Designing an antibody Fv against ferredoxin

The starting design is an antibody Fv that sits on the target, ferredoxin, mainly through its heavy-chain loops.

Target sequence: MKIIHSVEKCIGCGLCASICPDFWEMEDNDNKAHLKGQKSETEEEKEIIEESCAKEAAESCPVQAIEIL

Starting design: VH: EVQLQESGPGLVKPSQSLSLTCTVTGYSNGPIINWNWLRQLPGNKLEWMGYILAKDVTRYNPSLKRRISITRDTSKNQFFLQLNSVTTEDTATYYCARGIIEGSIIIQYWGQGTSVTVSS VL: DIQMTQTTSSLSASLGDRVTISCRASQDIGKLLNWYQQKPDGTVKLLIYYASTLQSGVPSRFSGSGSGTDYSLTISNLDQDDIATYFCQQTKSIPLTFGGGTKLEIK

Structure prediction before any mutation:
């Protein structure tokens, strides 16, 4: 399964990094959340074995910037 | 009902640190809570200073980032503001507030405010 | 930083009137805008979030509207309790920024 994160939609609230620090971190340069180790300006992807905290992060995002496929 | 109360010194000397405590009573947990500090400067100028989320994730106003620290003690239902190296420009009424992130960042419940003067 | 402008700093109206308070953002904020009421004693309450959604317990005579850069708060059937200063706030990006406020007086 795959996480899709729209950095473009992100408002920088910090919620996904709070709920799911295993996968997300906040970036000071653009004040947005990113999948760890990634720096795309538009969209990021990560393959995962199990949903873990990513499901809650996706459901909680106020701008629906996170999908799990 | 959630109630917030600011406490701390009303007078601080320039170059010192301002430390305030927010005590939360009537507390009810939600999964998406943020704990805010704000201030009102002369001329009705409201300024968001920052907030803290679970697992100590903080978001700060960039204008204060080098001087501000927000922390919390969940065992006492308290959170704290520290503003270092204050000047007379930091004279304001300071508010703590509880918000939620649900469709937007929403600052729902505010404390009564506490006046802080920075003066020699 | 997104700047929020409330060009009217003071407004005077009569009991029972309808007033509209305007707020303009320096860029499109996608309805990520809140309205707050500050009473003369300094207490602050959330009225509206996401441009038009009423906070629980707020009378329905308060309403919000707008999109893009232009937003407004409408207060119908003005009541003595509505003497306050009203602030808009954008939540599109950090730092979260407020308008300069509009003080409402009842004559």
């Amino acid at each position: 399964m795959k996480i899709i994160h729209s950095v473009e939609k992100c408002i920088g609230c910090g919620l996904c990094a709070s709920i799911c620090p295993d996968f997300w971190e906040m970036e000071d340069n653009d004040n947005k959340a990113h999948l760890k180790g990634q720096k795309s300006e538009t969209e990021e992807e990560k393959e995962i074995i199990e949903e873990s905290c990513a499901k809650e992060a996706a459901e909680s995002c106020p701008v629906q910037a996170i999908e799990i496929l | 009902e959630v109630q917030l109360q600011e406490s701390g010194p009303g007078l601080v000397k320039p170059s010192q640190s301002l430390s305030l405590t927010c005590t939360v009573t009537g507390y009810s947990n939600g999964p998406i809570i943020n704990w805010n500090w704000l201030r009102q400067l002369p001329g009705n100028k409201l300024e968001w200073m920052g907030y803290i989320l679970a697992k100590d994730v903080t978001r700060y106003n960039p204008s204060l980032k080098r001087r501000i620290s927000i922390t919390r003690d969940t065992s006492k239902n308290q959170f704290f503001l520290q503003l270092n190296s204050v000047t007379t420009e930091d004279t304001a009424t300071y508010y703590c507030a509880r918000g939620i992130i649900e469709g937007s960042i929403i600052i729902q419940y505010w404390g009564q405010g506490t006046s802080v003067t920075v003066s020699s | 930083d997104i700047q929020m402008t409330q060009t009217t700093s003071s407004l005077s109206a009569s009991l029972g009137d309808r007033v509209t308070i305007s707020c303009r953002a320096s860029q499109d904020i996608g309805k990520l805008l809140n309205w707050y009421q500050q009473k003369p004693d300094g207490t602050v309450k959330l009225l509206i979030y996401y441009a038009s959604t009423l906070q629980s317990g707020v009378p329905s005579r308060f309403s919000g509207s707008g999109s893009g850069t232009d937003y407004s708060l409408t207060i119908s059937n003005l009541d003595q309790d509505d003497i306050a200063t009203y602030f808009c706030q954008q939540t599109k990006s950090i730092p979260l920024t407020f308008g300069g406020g509009t003080k409402l007086e009842i004559k």

Binder residues are marked HC (heavy chain) or LC (light chain), and unmarked residues belong to the target. Numbering runs sequentially along each chain. The structures and their effects on binding are computed estimates, none tested by experiment.

CDR-H2 lies along the target from Gly12 to Pro21 and reaches Met26. CDR-H3 rests against Ile11, Cys13, Leu15 and Pro62, while CDR-H1 also meets Leu15. In the framework, HC Lys65 forms a salt bridge with Asp28. This design is the current lead until a mutant improves on it.

1. What does HC p.Ile105Leu do in CDR-H3, where isoleucine packs against Ile11 and Cys13? The replacement is predicted to be deleterious, and the mutant cannot be placed reliably on the target. The two side chains are isomers, so the position of the branch probably matters here.

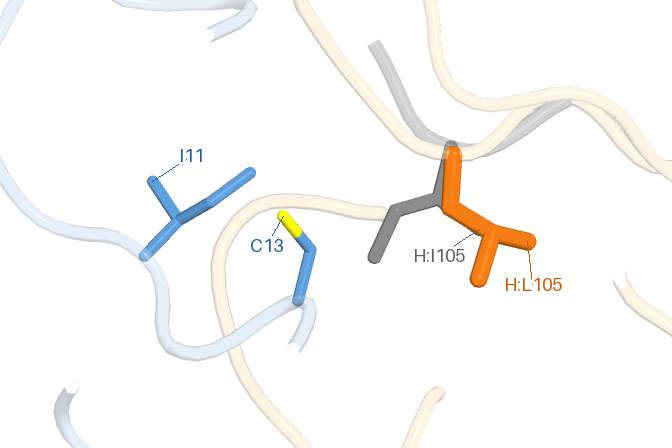
HC p.Ile105Leu is laid onto the earlier pose beside Ile11 and Cys13, with the old side chain gray, the new one orange and target residues blue. The close-ups each come from a single predicted structure, whose polar contacts are dashed; a bond that most other predictions lack is treated as absent in the text.

2. How does CDR-H3 respond to HC p.Ile101Glu with HC p.Ser104Phe? HC Ile101 contacts Cys13, Leu15 and Pro62, which HC Ser104 only grazes. The prediction is strongly deleterious, with no dependable pose. A charge on this nonpolar patch could be costly, as could the bulky ring, but their effects cannot be separated.

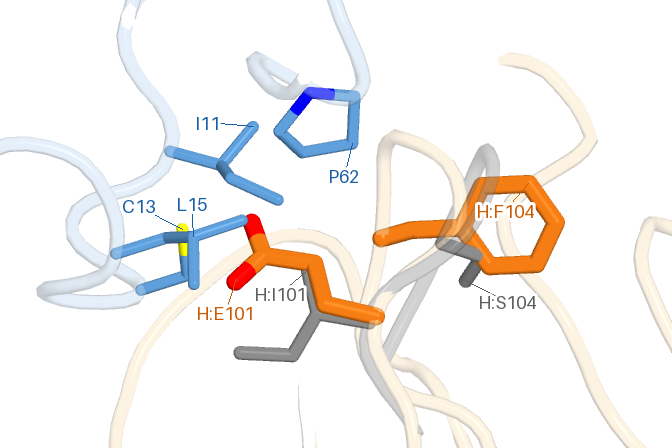
HC p.Ile101Glu and HC p.Ser104Phe are laid onto the earlier pose near Ile11, Cys13, Leu15 and Pro62.

3. HC Tyr51 in CDR-H2 hydrogen-bonds to the Cys13 backbone, so what follows from HC p.Tyr51Lys? A deleterious effect is predicted, and the binding geometry becomes uncertain. Lysine can donate hydrogen bonds too, but its flexible chain presumably positions the donor less well than a rigid ring.

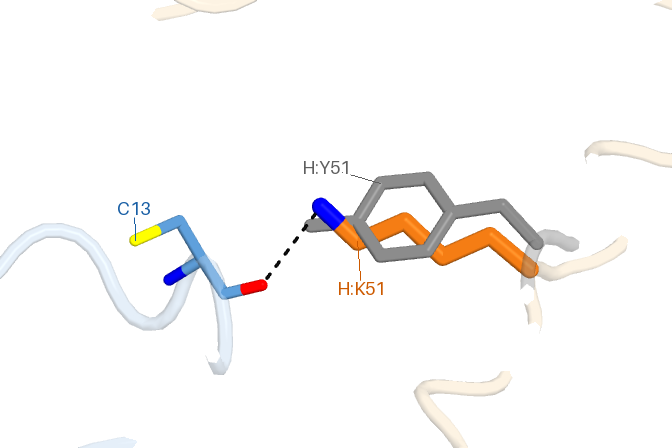
HC p.Tyr51Lys is shown with Cys13.

4. What happens when HC p.Ile105Met is paired with LC p.Lys92Ile in CDR-L3? HC Ile105 lies against Ile11 and Cys13, and LC Lys92 brushes Ile11. Together they are predicted to be highly deleterious, leaving no trustworthy pose. Like leucine, methionine lacks isoleucine's branch near the backbone, though the LC replacement may share responsibility.

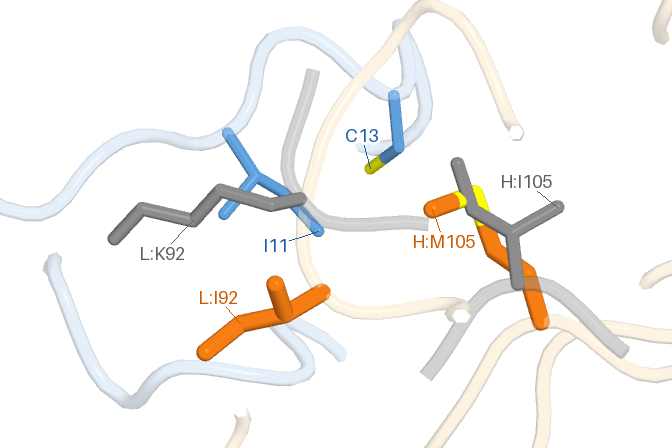
HC p.Ile105Met and LC p.Lys92Ile are shown with Ile11 and Cys13.

5. How does HC p.Arg59Lys fare in CDR-H2? The arginine hydrogen-bonds to the Gly12 backbone and packs against Cys13 and Met26. This mutant is predicted to be severely deleterious, and its placement is unresolved. The charge is unchanged, so arginine's reach and flat, multi-donor tip are probably what count.

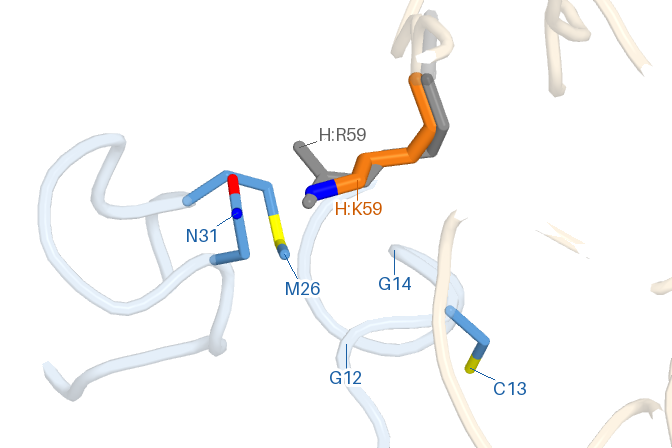
HC p.Arg59Lys is shown with Gly12, Cys13, Gly14, Met26 and Asn31.

6. What comes of HC p.Ile101Gly with LC p.Ser93Leu? HC Ile101 covers Cys13, Leu15 and Pro62, whereas LC Ser93 in CDR-L3 hardly reaches Ile11. The pair is predicted to be strongly deleterious and yields no convincing pose. Glycine would leave the nonpolar patch uncovered, although the added leucine may also interfere.

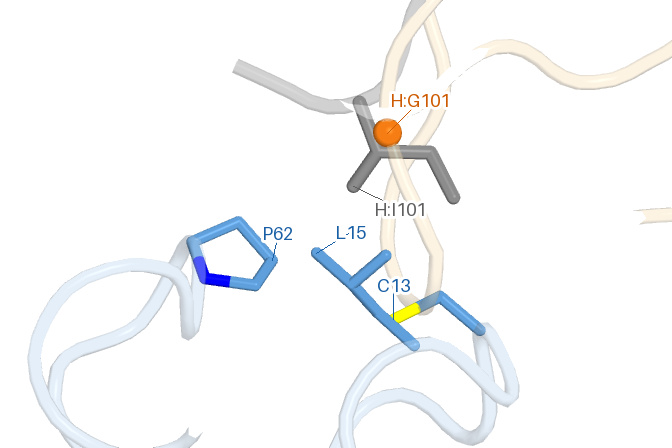
HC p.Ile101Gly is laid onto the earlier pose beside Cys13, Leu15 and Pro62.

7. What is the effect of HC p.Gly30Asn with LC p.Lys92Gly? HC Gly30 in CDR-H1 has no consistent target contact, and LC Lys92 just skims Ile11. The combination is predicted to be beneficial and becomes the current lead. HC Asn30 also lacks a consistent contact and LC Gly92 still only skims Ile11, so contacts do not explain the gain.

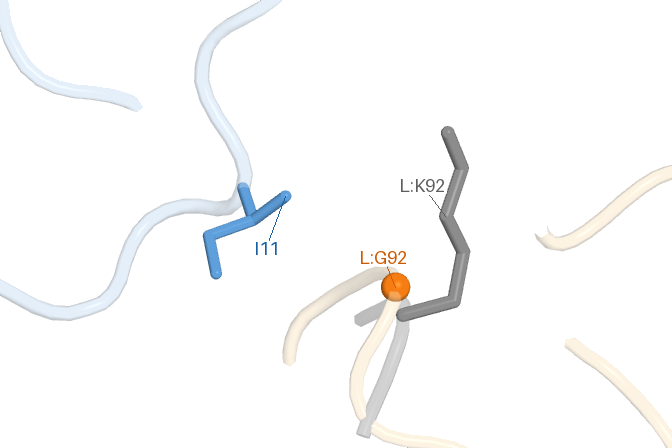
LC p.Lys92Gly is shown with Ile11.

8. Where do HC p.Ile32Arg and LC p.Ser93Gly take the design? HC Ile32 in CDR-H1 rests on Leu15, and LC Ser93 grazes Ile11. The predicted effect is beneficial, and both are carried forward. HC Arg32 packs against Ser60 and hydrogen-bonds to its backbone and side chain, while LC Gly93 remains marginal. Reaching a polar partner may help, but neither replacement is tested alone.

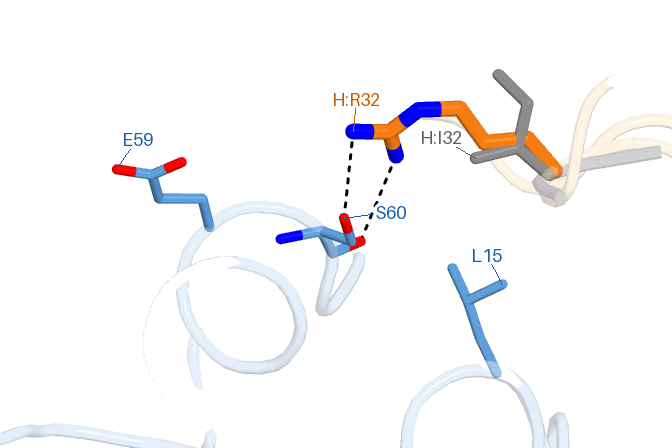
HC p.Ile32Arg is shown with Leu15, Glu59 and Ser60.

9. What about HC p.Leu53Tyr with HC p.Gly103Pro? HC Leu53 in CDR-H2 sits on Gly14 and Ser18, and HC Gly103 in CDR-H3 brushes Pro62. This mutant is predicted to be deleterious. The tyrosine adds packing against Cys13 and Leu15 and a hydrogen bond to the Cys13 backbone, while the proline grazes Ser60 and Pro62. However, the HC Ala54 backbone loses its hydrogen bond to Ser18, HC Ile105 leaves Ile11, and LC Ile94 leaves Asn31. Either newcomer may displace its neighbors.

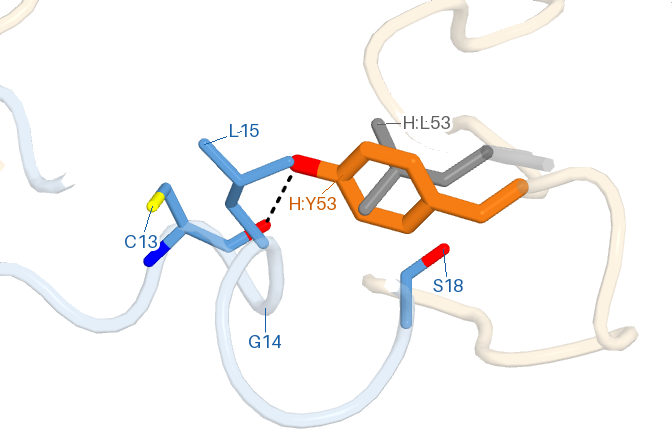
HC p.Leu53Tyr is shown with Cys13, Gly14, Leu15 and Ser18.

10. What does HC p.Ile101Met do alone, where isoleucine spans Cys13, Leu15 and Pro62? The prediction is severely deleterious. Methionine keeps Cys13 and Leu15 but misses Pro62. HC Arg59 also loses a hydrogen bond to the Asn31 backbone, HC Ile105 leaves Cys13, and LC Ile94 leaves Gly12. Being nonpolar seems insufficient here, and isoleucine's compact shape may steady the surrounding interface.

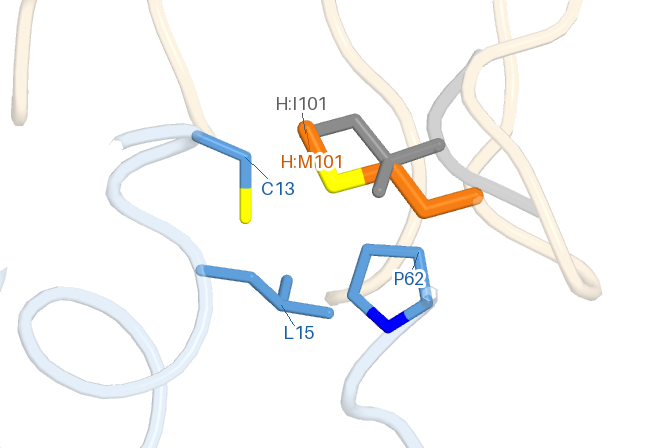
HC p.Ile101Met is shown with Cys13, Leu15 and Pro62.

11. How does CDR-L3 take LC p.Thr91Val with LC p.Gly92Leu? Both existing residues make only glancing contact with Ile11. A strongly deleterious effect is predicted. The new side chains still merely graze Ile11, with the leucine also brushing Val63. Despite some added HC packing, LC Ile94 loses both Gly12 and Asn31, suggesting that the pair shifts this loop.

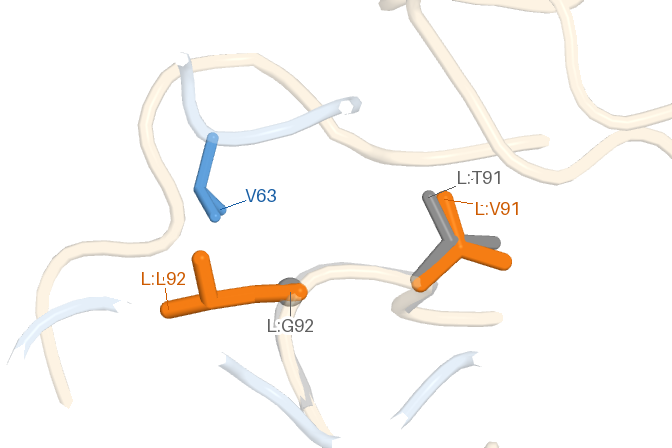
LC p.Gly92Leu and LC p.Thr91Val are shown with Val63, with the old binder laid onto the new pose.

12. What results from HC p.Arg59Asn with HC p.Ile101Ala? The arginine bonds to the Gly12 and Asn31 backbones and packs against Cys13 and Met26, while the isoleucine covers Cys13, Leu15 and Pro62. The pair is predicted to be highly deleterious. Asparagine bonds to the Gly12 and Cys13 backbones but misses Met26 and Asn31, and alanine retains only Leu15. HC Ile105 loses both its partners. New contacts, including a salt bridge from HC Arg32 to Glu56, apparently cannot offset this thinner core.

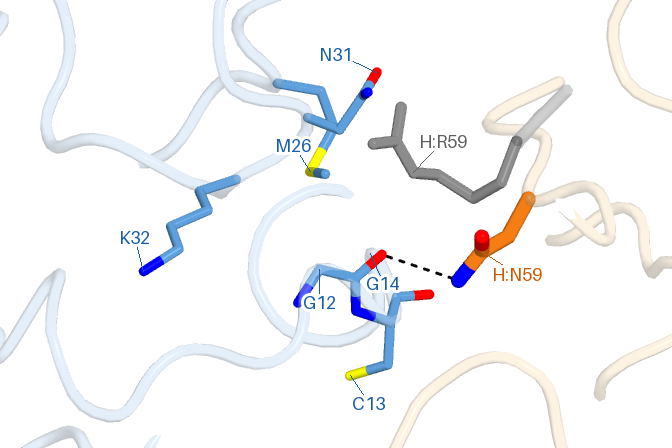
HC p.Arg59Asn is shown with Gly12, Cys13, Gly14, Met26, Asn31 and Lys32.

13. What does HC p.Leu53Asn do where leucine lies against Gly14 and Ser18? It is predicted to be severely deleterious. Asparagine hydrogen-bonds to Ser18 but gives up the packing, and the HC Ala54 backbone bond to Ser18 disappears, as in the tyrosine mutant. Exchanging one hydrogen bond for another probably cannot repay the lost nonpolar cover.

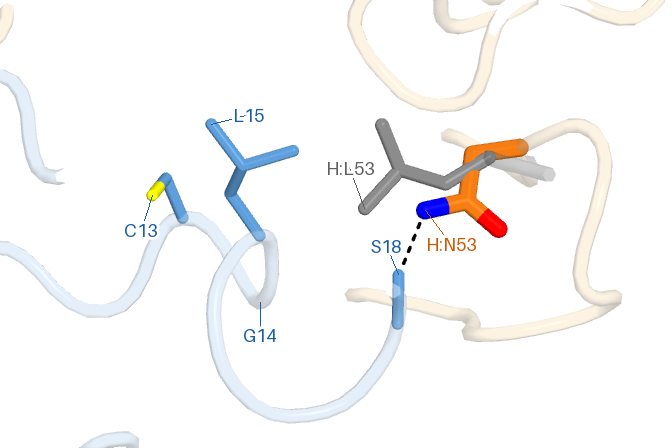
HC p.Leu53Asn is shown with Cys13, Gly14, Leu15 and Ser18.

14. How does HC p.Val57Leu fare in CDR-H2, where valine packs against Ser18? The replacement is predicted to be beneficial, making this mutant the current lead. Leucine keeps Ser18 and adds Gly14, Ala17 and Met26. Its extra reach likely fills the space between the target's helix and the strand bearing Met26.

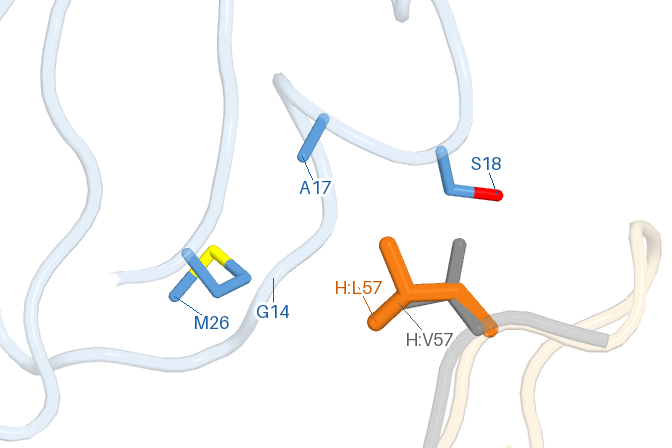
HC p.Val57Leu is shown with Gly14, Ala17, Ser18 and Met26.

15. What does HC p.Leu57Ile do where leucine meets Gly14, Ala17, Ser18 and Met26? The prediction is strongly deleterious, so leucine stays. Isoleucine holds Ala17 and Ser18 but loses Gly14 and Met26. Like valine, it branches next to the backbone, which probably puts its bulk too far from those residues.

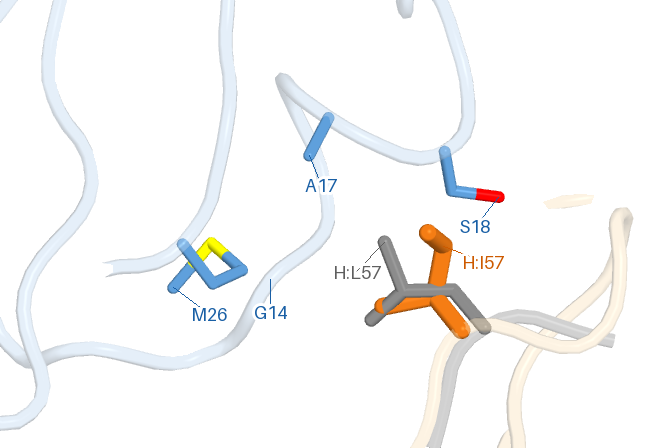
HC p.Leu57Ile is shown with Gly14, Ala17, Ser18 and Met26.

The best design overall is mutant 14, predicted to be far better than the start and modeled with a confident interface. It carries HC p.Gly30Asn, HC p.Ile32Arg, HC p.Val57Leu, LC p.Lys92Gly and LC p.Ser93Gly.

Final design: VH: EVQLQESGPGLVKPSQSLSLTCTVTGYSNNPRINWNWLRQLPGNKLEWMGYILAKDLTRYNPSLKRRISITRDTSKNQFFLQLNSVTTEDTATYYCARGIIEGSIIIQYWGQGTSVTVSS VL: DIQMTQTTSSLSASLGDRVTISCRASQDIGKLLNWYQQKPDGTVKLLIYYASTLQSGVPSRFSGSGSGTDYSLTISNLDQDDIATYFCQQTGGIPLTFGGGTKLEIK

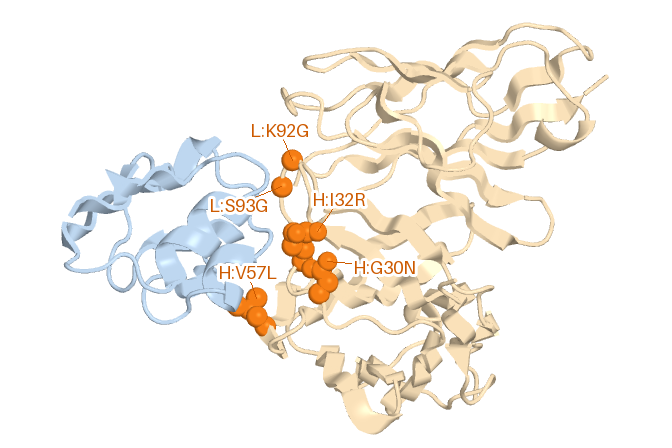
The final complex is shown with the target pale blue, the binder pale orange and side chains that differ from the start as orange spheres.

What, then, does this ferredoxin want from a binder? The predictions favor closely fitted nonpolar side chains around Cys13 and the adjoining helix: isoleucine at HC 101 and 105, and leucine at HC 53 and 57. They also favor HC Tyr51 and HC Arg59 as hydrogen-bond donors to the target's backbone. HC Lys65 pairs with Asp28 and LC Ile94 packs against Gly12 and Asn31, though neither is varied.

At the rim, the predictions favor glycine at LC 92 and 93, together with HC Asn30 and HC Arg32. That evidence comes only from paired replacements, and the arginine's Ser60 contacts are not among the final model's main interactions. The predictions argue against shrinking the core side chains, adding bulk at LC 92 and 93, or gaining a hydrogen bond at the expense of packing. They also warn against treating similar residues as interchangeable, since leucine is preferred to isoleucine at HC 57 and the reverse holds at HC 105.